User: How does a small helical binder grip a site that combines a greasy helix with loops rich in charges and backbone groups? The target is an AMP-binding enzyme C-terminal domain-containing protein from Ecdysozoa.

Target: MNICMQAVASLYRRLSVAPSELEEVLGKHPQIVDVAVIGIPDDRAGELPRAYVVRKDTDITAENINNYLQDKVSEYKKLKGGIEFVDSIPKSAAGKILRKDLQLLYKTKCSK

Starting minibinder: SDLIAQIRKFFKSVEENEEIKKLIKSLMERIEKGEEPKAEDREEYEAEKKLQKFFKENGIPVVNSEETFEALKELANQ

A model of the two together, with the target as the first chain:
Amino acid sequence: MNICMQAVASLYRRLSVAPSELEEVLGKHPQIVDVAVIGIPDDRAGELPRAYVVRKDTDITAENINNYLQDKVSEYKKLKGGIEFVDSIPKSAAGKILRKDLQLLYKTKCSK
Amino acid sequence: SDLIAQIRKFFKSVEENEEIKKLIKSLMERIEKGEEPKAEDREEYEAEKKLQKFFKENGIPVVNSEETFEALKELANQ
């Protein structure tokens, strides 16, 4: 019983995505000014990570960003929920990313 | 808190689901052998997707996992 629960916790670590991990990696990219990651619904995997990216004065593409990630994170942590370029990342007065606002942005855009 | 209650309920759901327990055992055996997922290993990817979906369906987020993982780890050691 305890072995099964410990196995679940170990697999969760392997199979889940911490947004802050992706945000740290992406934030080191010289053409990315700011970034936030949220989960979006997926029928097969439950949810997938999606990045919202503020670009510097250059044209960077989603493909450039995915190529940047390719050698830096495991397959499970890649941005299979997509990348959207935005003008700013909503943040609290304390500087915390307001992920619920990004969830609403995603739902509004995808509600059609 | 609500998170700890969710995780305890989730652990019961795992114990009651023989298909999920088999998936967990199979994936752990591969990890113990040091096997890395191959791009062409469709069975392993489907098993992992099933487990991810099971997490989400039972209220355990697959993205935004930091607080959830620490709680899972602590409760698994009790």
């Amino acid at each position: 019983m305890n072995i099964c629960m410990q196995a679940v916790a170990s697999l969760y670590r392997r199979l889940s995505v911490a947004p802050s991990e992706l945000e740290e990696v992406l934030g080191k990219h010289p053409q990315i000014v700011d970034v936030a990651v949220i989960g979006i619904p997926d029928d097969r995997a439950g949810e997938l990570p999606r990045a919202y990216v503020v670009r510097k004065d250059t044209d960077i593409t989603a493909e450039n960003i995915n190529n940047y990630l390719q050698d830096k994170v495991s397959e499970y942590k890649k941005l299979k929920g997509g990348i959207e370029f935005v003008d700013s990342i909503p943040k609290s007065a304390a500087g915390k990313i307001l992920r619920k606002d990004l969830q609403l942005l995603y739902k509004t855009k995808c509600s059609k | 808190s609500d998170l700890i209650a969710q995780i305890r309920k989730f652990f019961k759901s795992v114990e009651e689901n023989e298909e999920i327990k088999k998936l967990i055992k199979s994936l752990m055996e591969r990890i113990e052998k040091g096997e890395e997922p191959k791009a062409e290993d469709r069975e392993e990817y489907e098993a992992e997707k099933k487990l991810q979906k099971f997490f989400k369906e039972n209220g355990i987020p697959v993205v935004n996992s930091e607080e959830t993982f620490e709680a899972l780890k602590e409760l698994a050691n009790q």

Model: It must bury nonpolar surface while giving polar groups partners. All structures and effects here are computed, not measured. Each mutant edits the binder and is compared with the running best, initially this design.

User: True or false: Phe10 to His boosts affinity.

Model: False; predicted affinity falls sharply. Phe10, in helix 1, rests against target Val8, and the mutant has no reliable pose. Histidine is probably too polar for that hydrophobic contact.

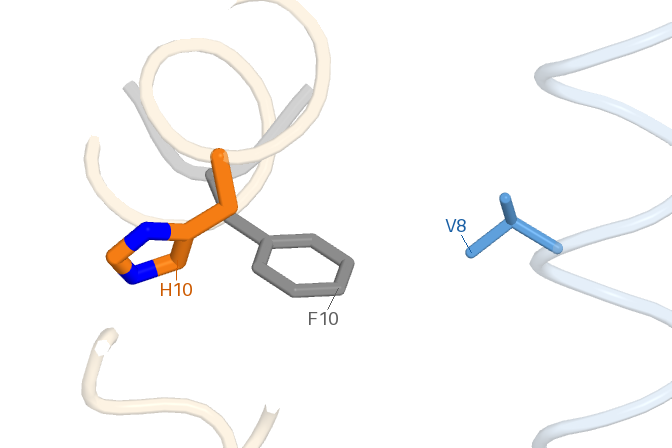
Phe10 to His overlaid on the earlier pose near target Val8, with the old side chain gray, the new orange and the target blue. Only one of the repeated predictions is pictured each time, with dashes for its possible hydrogen bonds; the discussion ignores those that don't recur across predictions.

User: Should I worry that Thr68 to Trp with Leu72 to Ile wrecks binding?

Model: No, predicted binding improves, making this the running best. Both helix 4 positions originally touch target Tyr12. Trp68 only grazes it, while Ile72 keeps that contact and adds target Ala9. Binder Val14 and Glu15 also reach target Met5, though a few contacts elsewhere disappear. Isoleucine's branching may fit the target helix better, but neither edit can take sole credit.

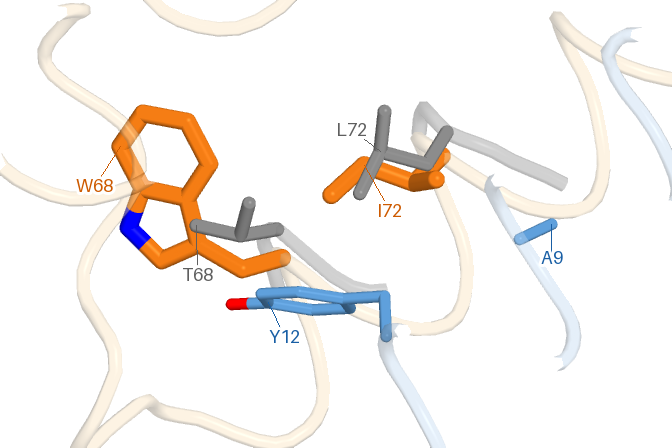
Thr68 to Trp and Leu72 to Ile, with target Ala9 and Tyr12.

User: After Phe11 to Ile and Lys21 to Met, does binding go down?

Model: No, it is predicted to stay level, and neither edit is kept. In helix 1, Ile11 preserves the contact with target Met5 and adds Val8. In helix 2, Met21 gives up lysine's hydrogen bond to the target Met1 backbone and its packing against Met1 and Ile3. Gains and losses may cancel.

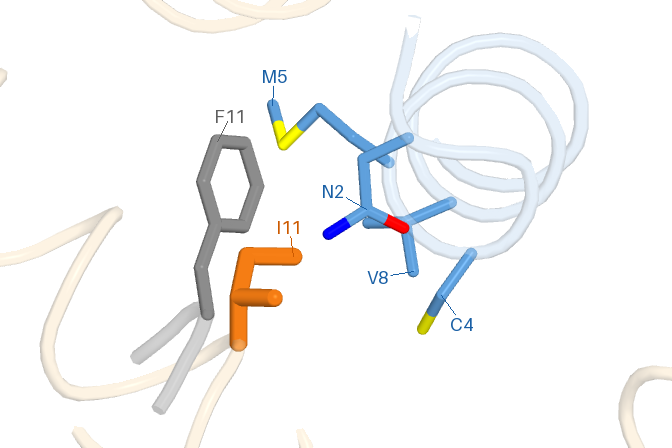
Phe11 to Ile, with target Cys4, Met5 and Val8.

User: Do Phe10 to Ser and Glu48 to Asp make the association less stable?

Model: Yes, much less stable in the prediction, with no dependable pose. Glu48, in helix 3, touches target Leu15 and hydrogen-bonds to target Tyr76, which shorter aspartate might not reach. Losing Phe10's ring beside target Val8 could be enough by itself, however.

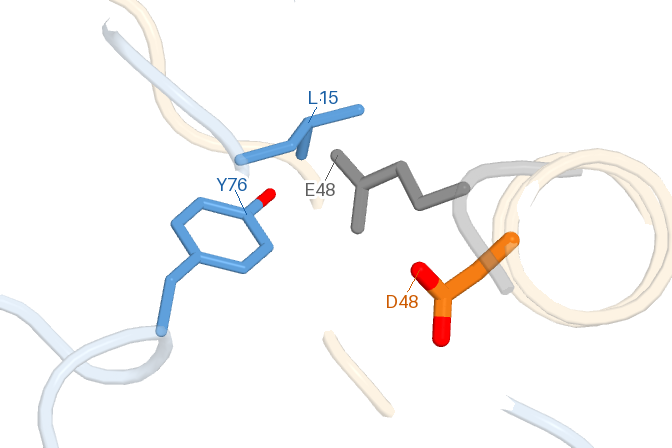
Glu48 to Asp overlaid on the earlier pose, with target Leu15 and Tyr76.

User: Does Asn64 to Lys do anything to binding?

Model: Yes, it weakens predicted binding. This loop asparagine hydrogen-bonds to target Tyr12 and Ser16 and pairs its backbone with target Val17. Lysine keeps the latter two bonds but loses the one to Tyr12, suggesting that a compact amide fits better.

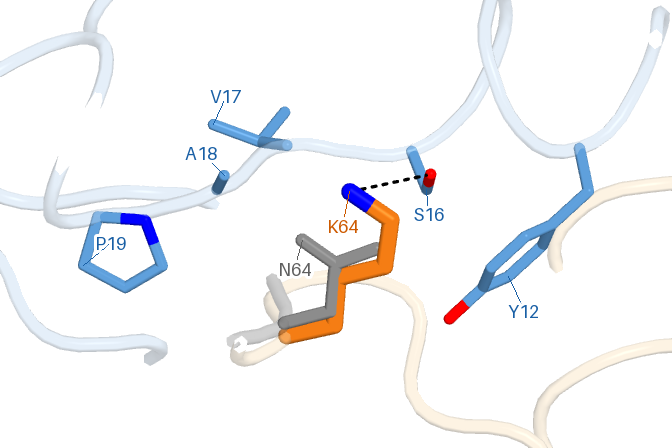
Asn64 to Lys, with target Tyr12, Ser16 and Val17.

User: True or false: Glu48 to Ser raises affinity.

Model: True, predicted affinity rises, and this becomes the running best. Serine still touches target Leu15 and Tyr76 but drops the hydrogen bond to Tyr76. Removing a charge from beside these largely nonpolar side chains may be worth more than that bond.

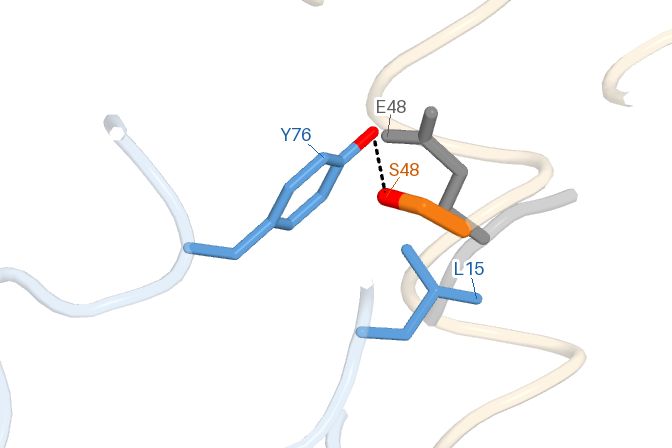
Glu48 to Ser, with target Leu15 and Tyr76.

User: I'm worried about Phe10 to Ser with Lys49 to Ala. Should I be?

Model: Yes, predicted binding is far worse, and the pose is uncertain. Lys49, in helix 3, lies against target Arg44 and Ala45. Alanine should relieve the repulsion from Arg44 at the cost of packing, but losing Phe10 may mask any benefit.

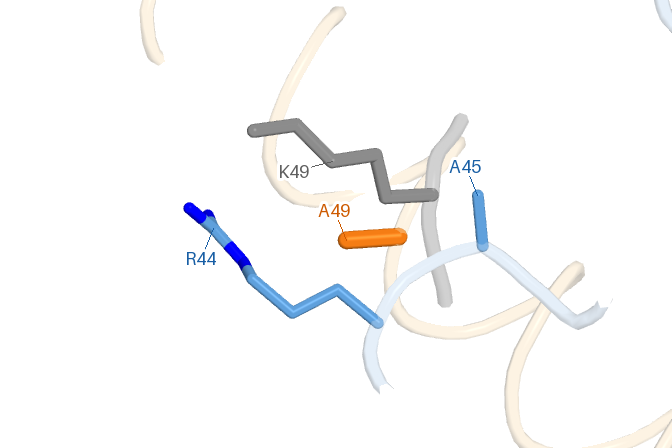
Lys49 to Ala overlaid on the earlier pose, with target Arg44 and Ala45.

User: Does binding drop with Phe11 to Ala and Ile72 to Leu?

Model: Yes, it is predicted to drop. Ala11 still touches target Met5 but offers less surface, and Leu72 keeps target Tyr12 while losing Ala9. Binder Lys21 also lets go of target Met1. Either edit could be responsible.

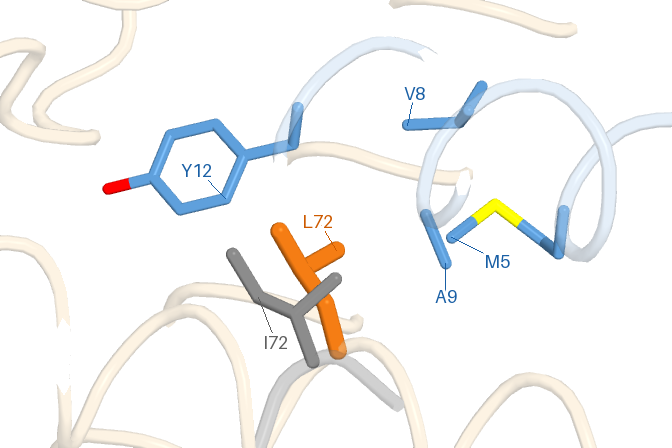
Ile72 to Leu, with target Ala9 and Tyr12.

User: Is the complex less stable with Lys53 to Arg and Val63 to His?

Model: Yes, far less stable as modelled, with no trustworthy pose. Lys53, in helix 3, hydrogen-bonds to the target Asp43 backbone. Loop residue Val63 nestles among target Pro19, Gly39, Glu47, Leu48 and Pro49. Arginine conserves lysine's charge, so a larger, polar histidine in that pocket is the likelier cause, though it isn't isolated.

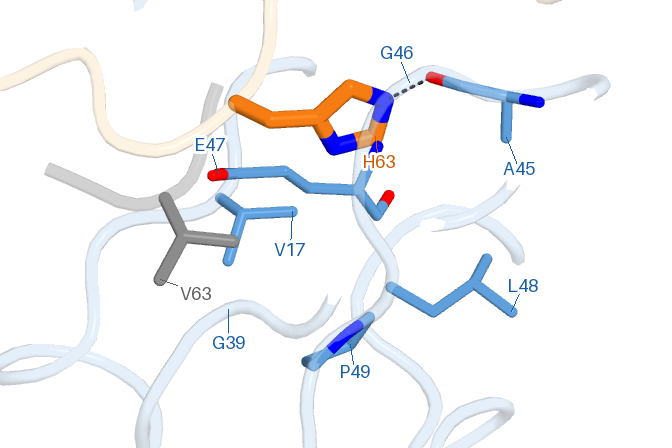
Val63 to His, with target Gly39, Glu47, Leu48 and Pro49.

User: Does Asn64 to Trp make any difference?

Model: Yes, predicted binding weakens greatly, and no convincing pose emerges. The bulky indole probably cannot reproduce asparagine's bonds to target Tyr12 and Ser16. As with lysine, a larger side chain seems ill-suited here.

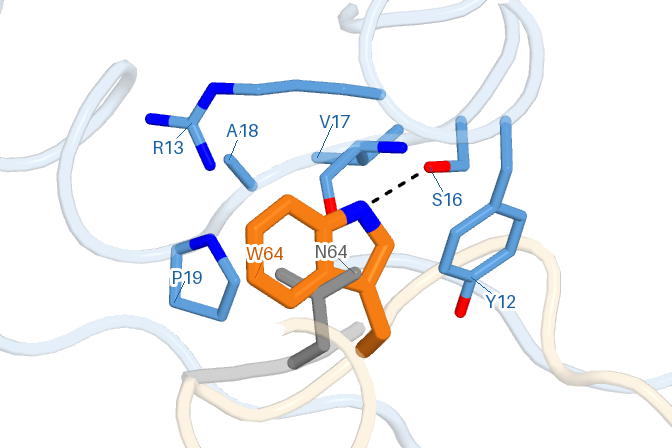
Asn64 to Trp, with target Tyr12, Ser16 and Val17.

User: True or false: Glu15 to Phe with Val62 to Asn improves affinity.

Model: False; computed affinity plunges, leaving the pose unresolved. Glu15, in helix 1, touches target Met5, while loop residue Val62 makes backbone hydrogen bonds to target Val17 and Glu47. Phenylalanine might crowd the helix contact, or asparagine might reshape the loop.

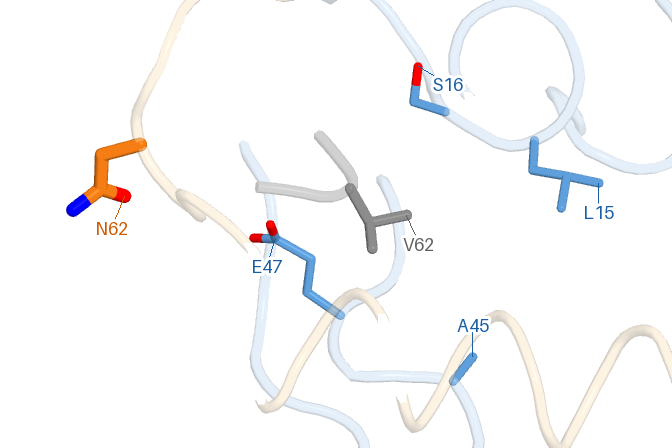
Val62 to Asn overlaid on the earlier pose, with target Ser16 and Glu47.

User: Should Phe10 to Tyr with Ile72 to Leu worry me?

Model: Yes, binding is predicted to be far worse, without a credible pose. Tyrosine adds a hydroxyl to the ring beside target Val8, and leucine risks the target Ala9 contact. Earlier designs with Leu72 hold a pose, so suspicion falls on the hydroxyl.

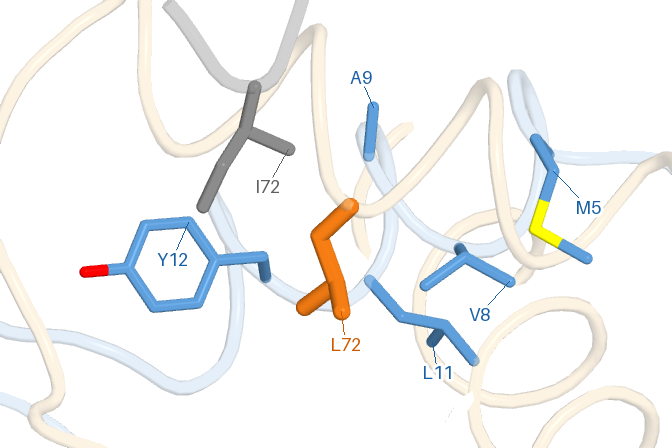
Ile72 to Leu overlaid on the earlier pose, with target Ala9 and Tyr12.

User: With Glu15 to Ser and Lys73 to Val, does binding decline?

Model: No, predicted binding holds steady, so the running best stays. Ser15 leaves target Met5 and just brushes Met1. In helix 4, lysine and valine alike hardly reach target Ala9. Both positions look peripheral.

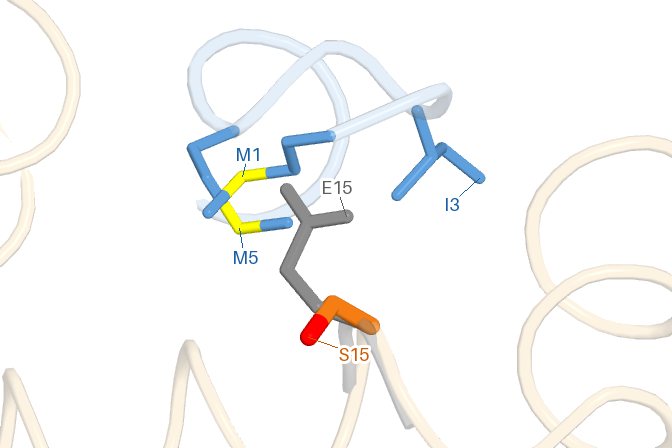
Glu15 to Ser, with target Met1 and Met5.

User: Do Glu15 to Phe and Ser48 to Val destabilize the association?

Model: Yes, predicted stability falls steeply, and the placement is unreliable. Branched valine could crowd target Leu15 and Tyr76, where serine fits. But both mutants carrying Phe15 lose the pose, so valine may be blameless.

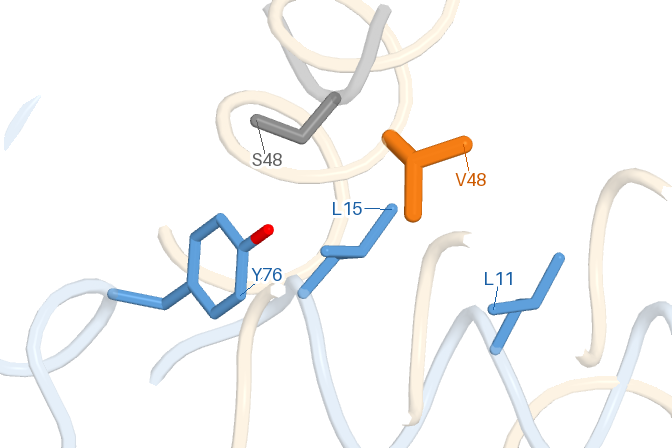
Ser48 to Val overlaid on the earlier pose, with target Leu15 and Tyr76.

User: Do Lys53 to Tyr and Phe69 to Tyr change binding at all?

Model: Not really; the prediction is neutral, and neither is kept. Tyr53 loses the hydrogen bond to target Asp43 but packs along Asp43, Arg44 and Ala45, perhaps compensating. In helix 4, Tyr69 meets target Tyr12 and Arg13 as phenylalanine does.

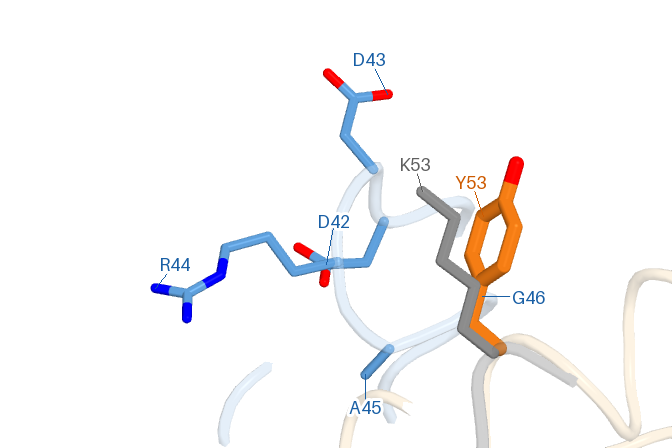
Lys53 to Tyr, with target Asp43, Arg44 and Ala45.

User: True or false: Ile24 to Gly strengthens binding.

Model: False; predicted binding is much weaker. Ile24, in helix 2, covers target Ile3 and Leu11, whereas glycine scarcely reaches Leu11. Binder Lys21 also loses target Met1 and Ile3. Glycine probably both leaves a hydrophobic gap and loosens the helix.

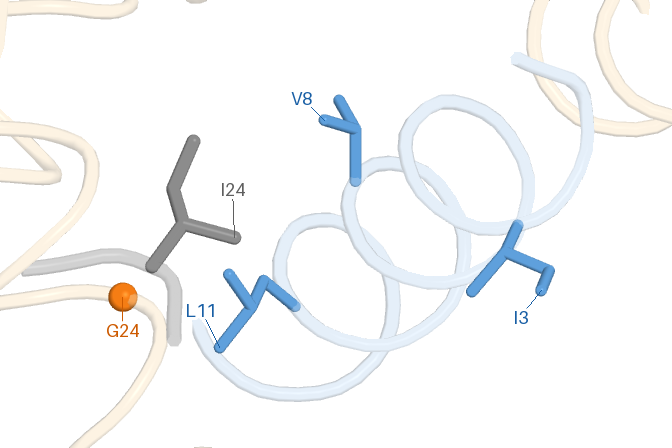
Ile24 to Gly, with target Ile3, Val8 and Leu11.

User: Which design comes out best?

Model: The one carrying Glu48 to Ser, Thr68 to Trp and Leu72 to Ile. It is predicted to bind far better than the start, with a confidently modelled interface.

Final minibinder: SDLIAQIRKFFKSVEENEEIKKLIKSLMERIEKGEEPKAEDREEYEASKKLQKFFKENGIPVVNSEEWFEAIKELANQ

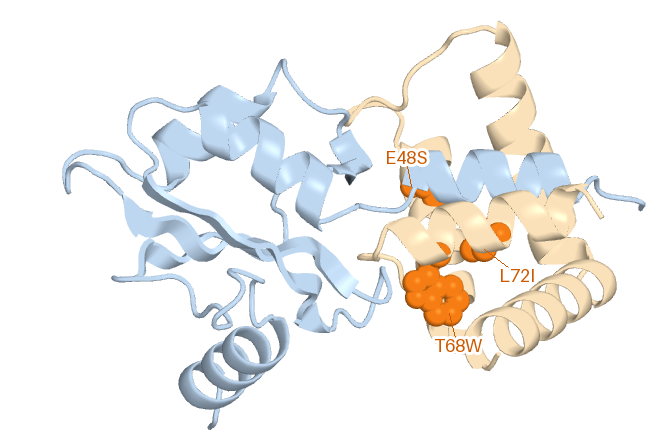
The final complex, with the target pale blue, the binder pale orange and side chains differing from the start as orange spheres.

User: What does this target want from a binder?

Model: The predictions favor hydrophobic cover for its helix: binder Phe10 against target Val8, Ile24 against target Ile3 and Leu11, and Ile72, introduced together with Trp68, against target Ala9 and Tyr12.

In the binder loop, they favor a compact amide at 64, and support keeping Val62 with its backbone bonds and Val63 in its pocket, although both valines change only in paired edits. At binder position 48, small, neutral serine beats glutamate beside target Leu15 and Tyr76.

They argue against polar groups at binder position 10, glycine at 24, large side chains at 64 and, less certainly, phenylalanine at 15. Binder positions 53, 69 and 73 appear more forgiving.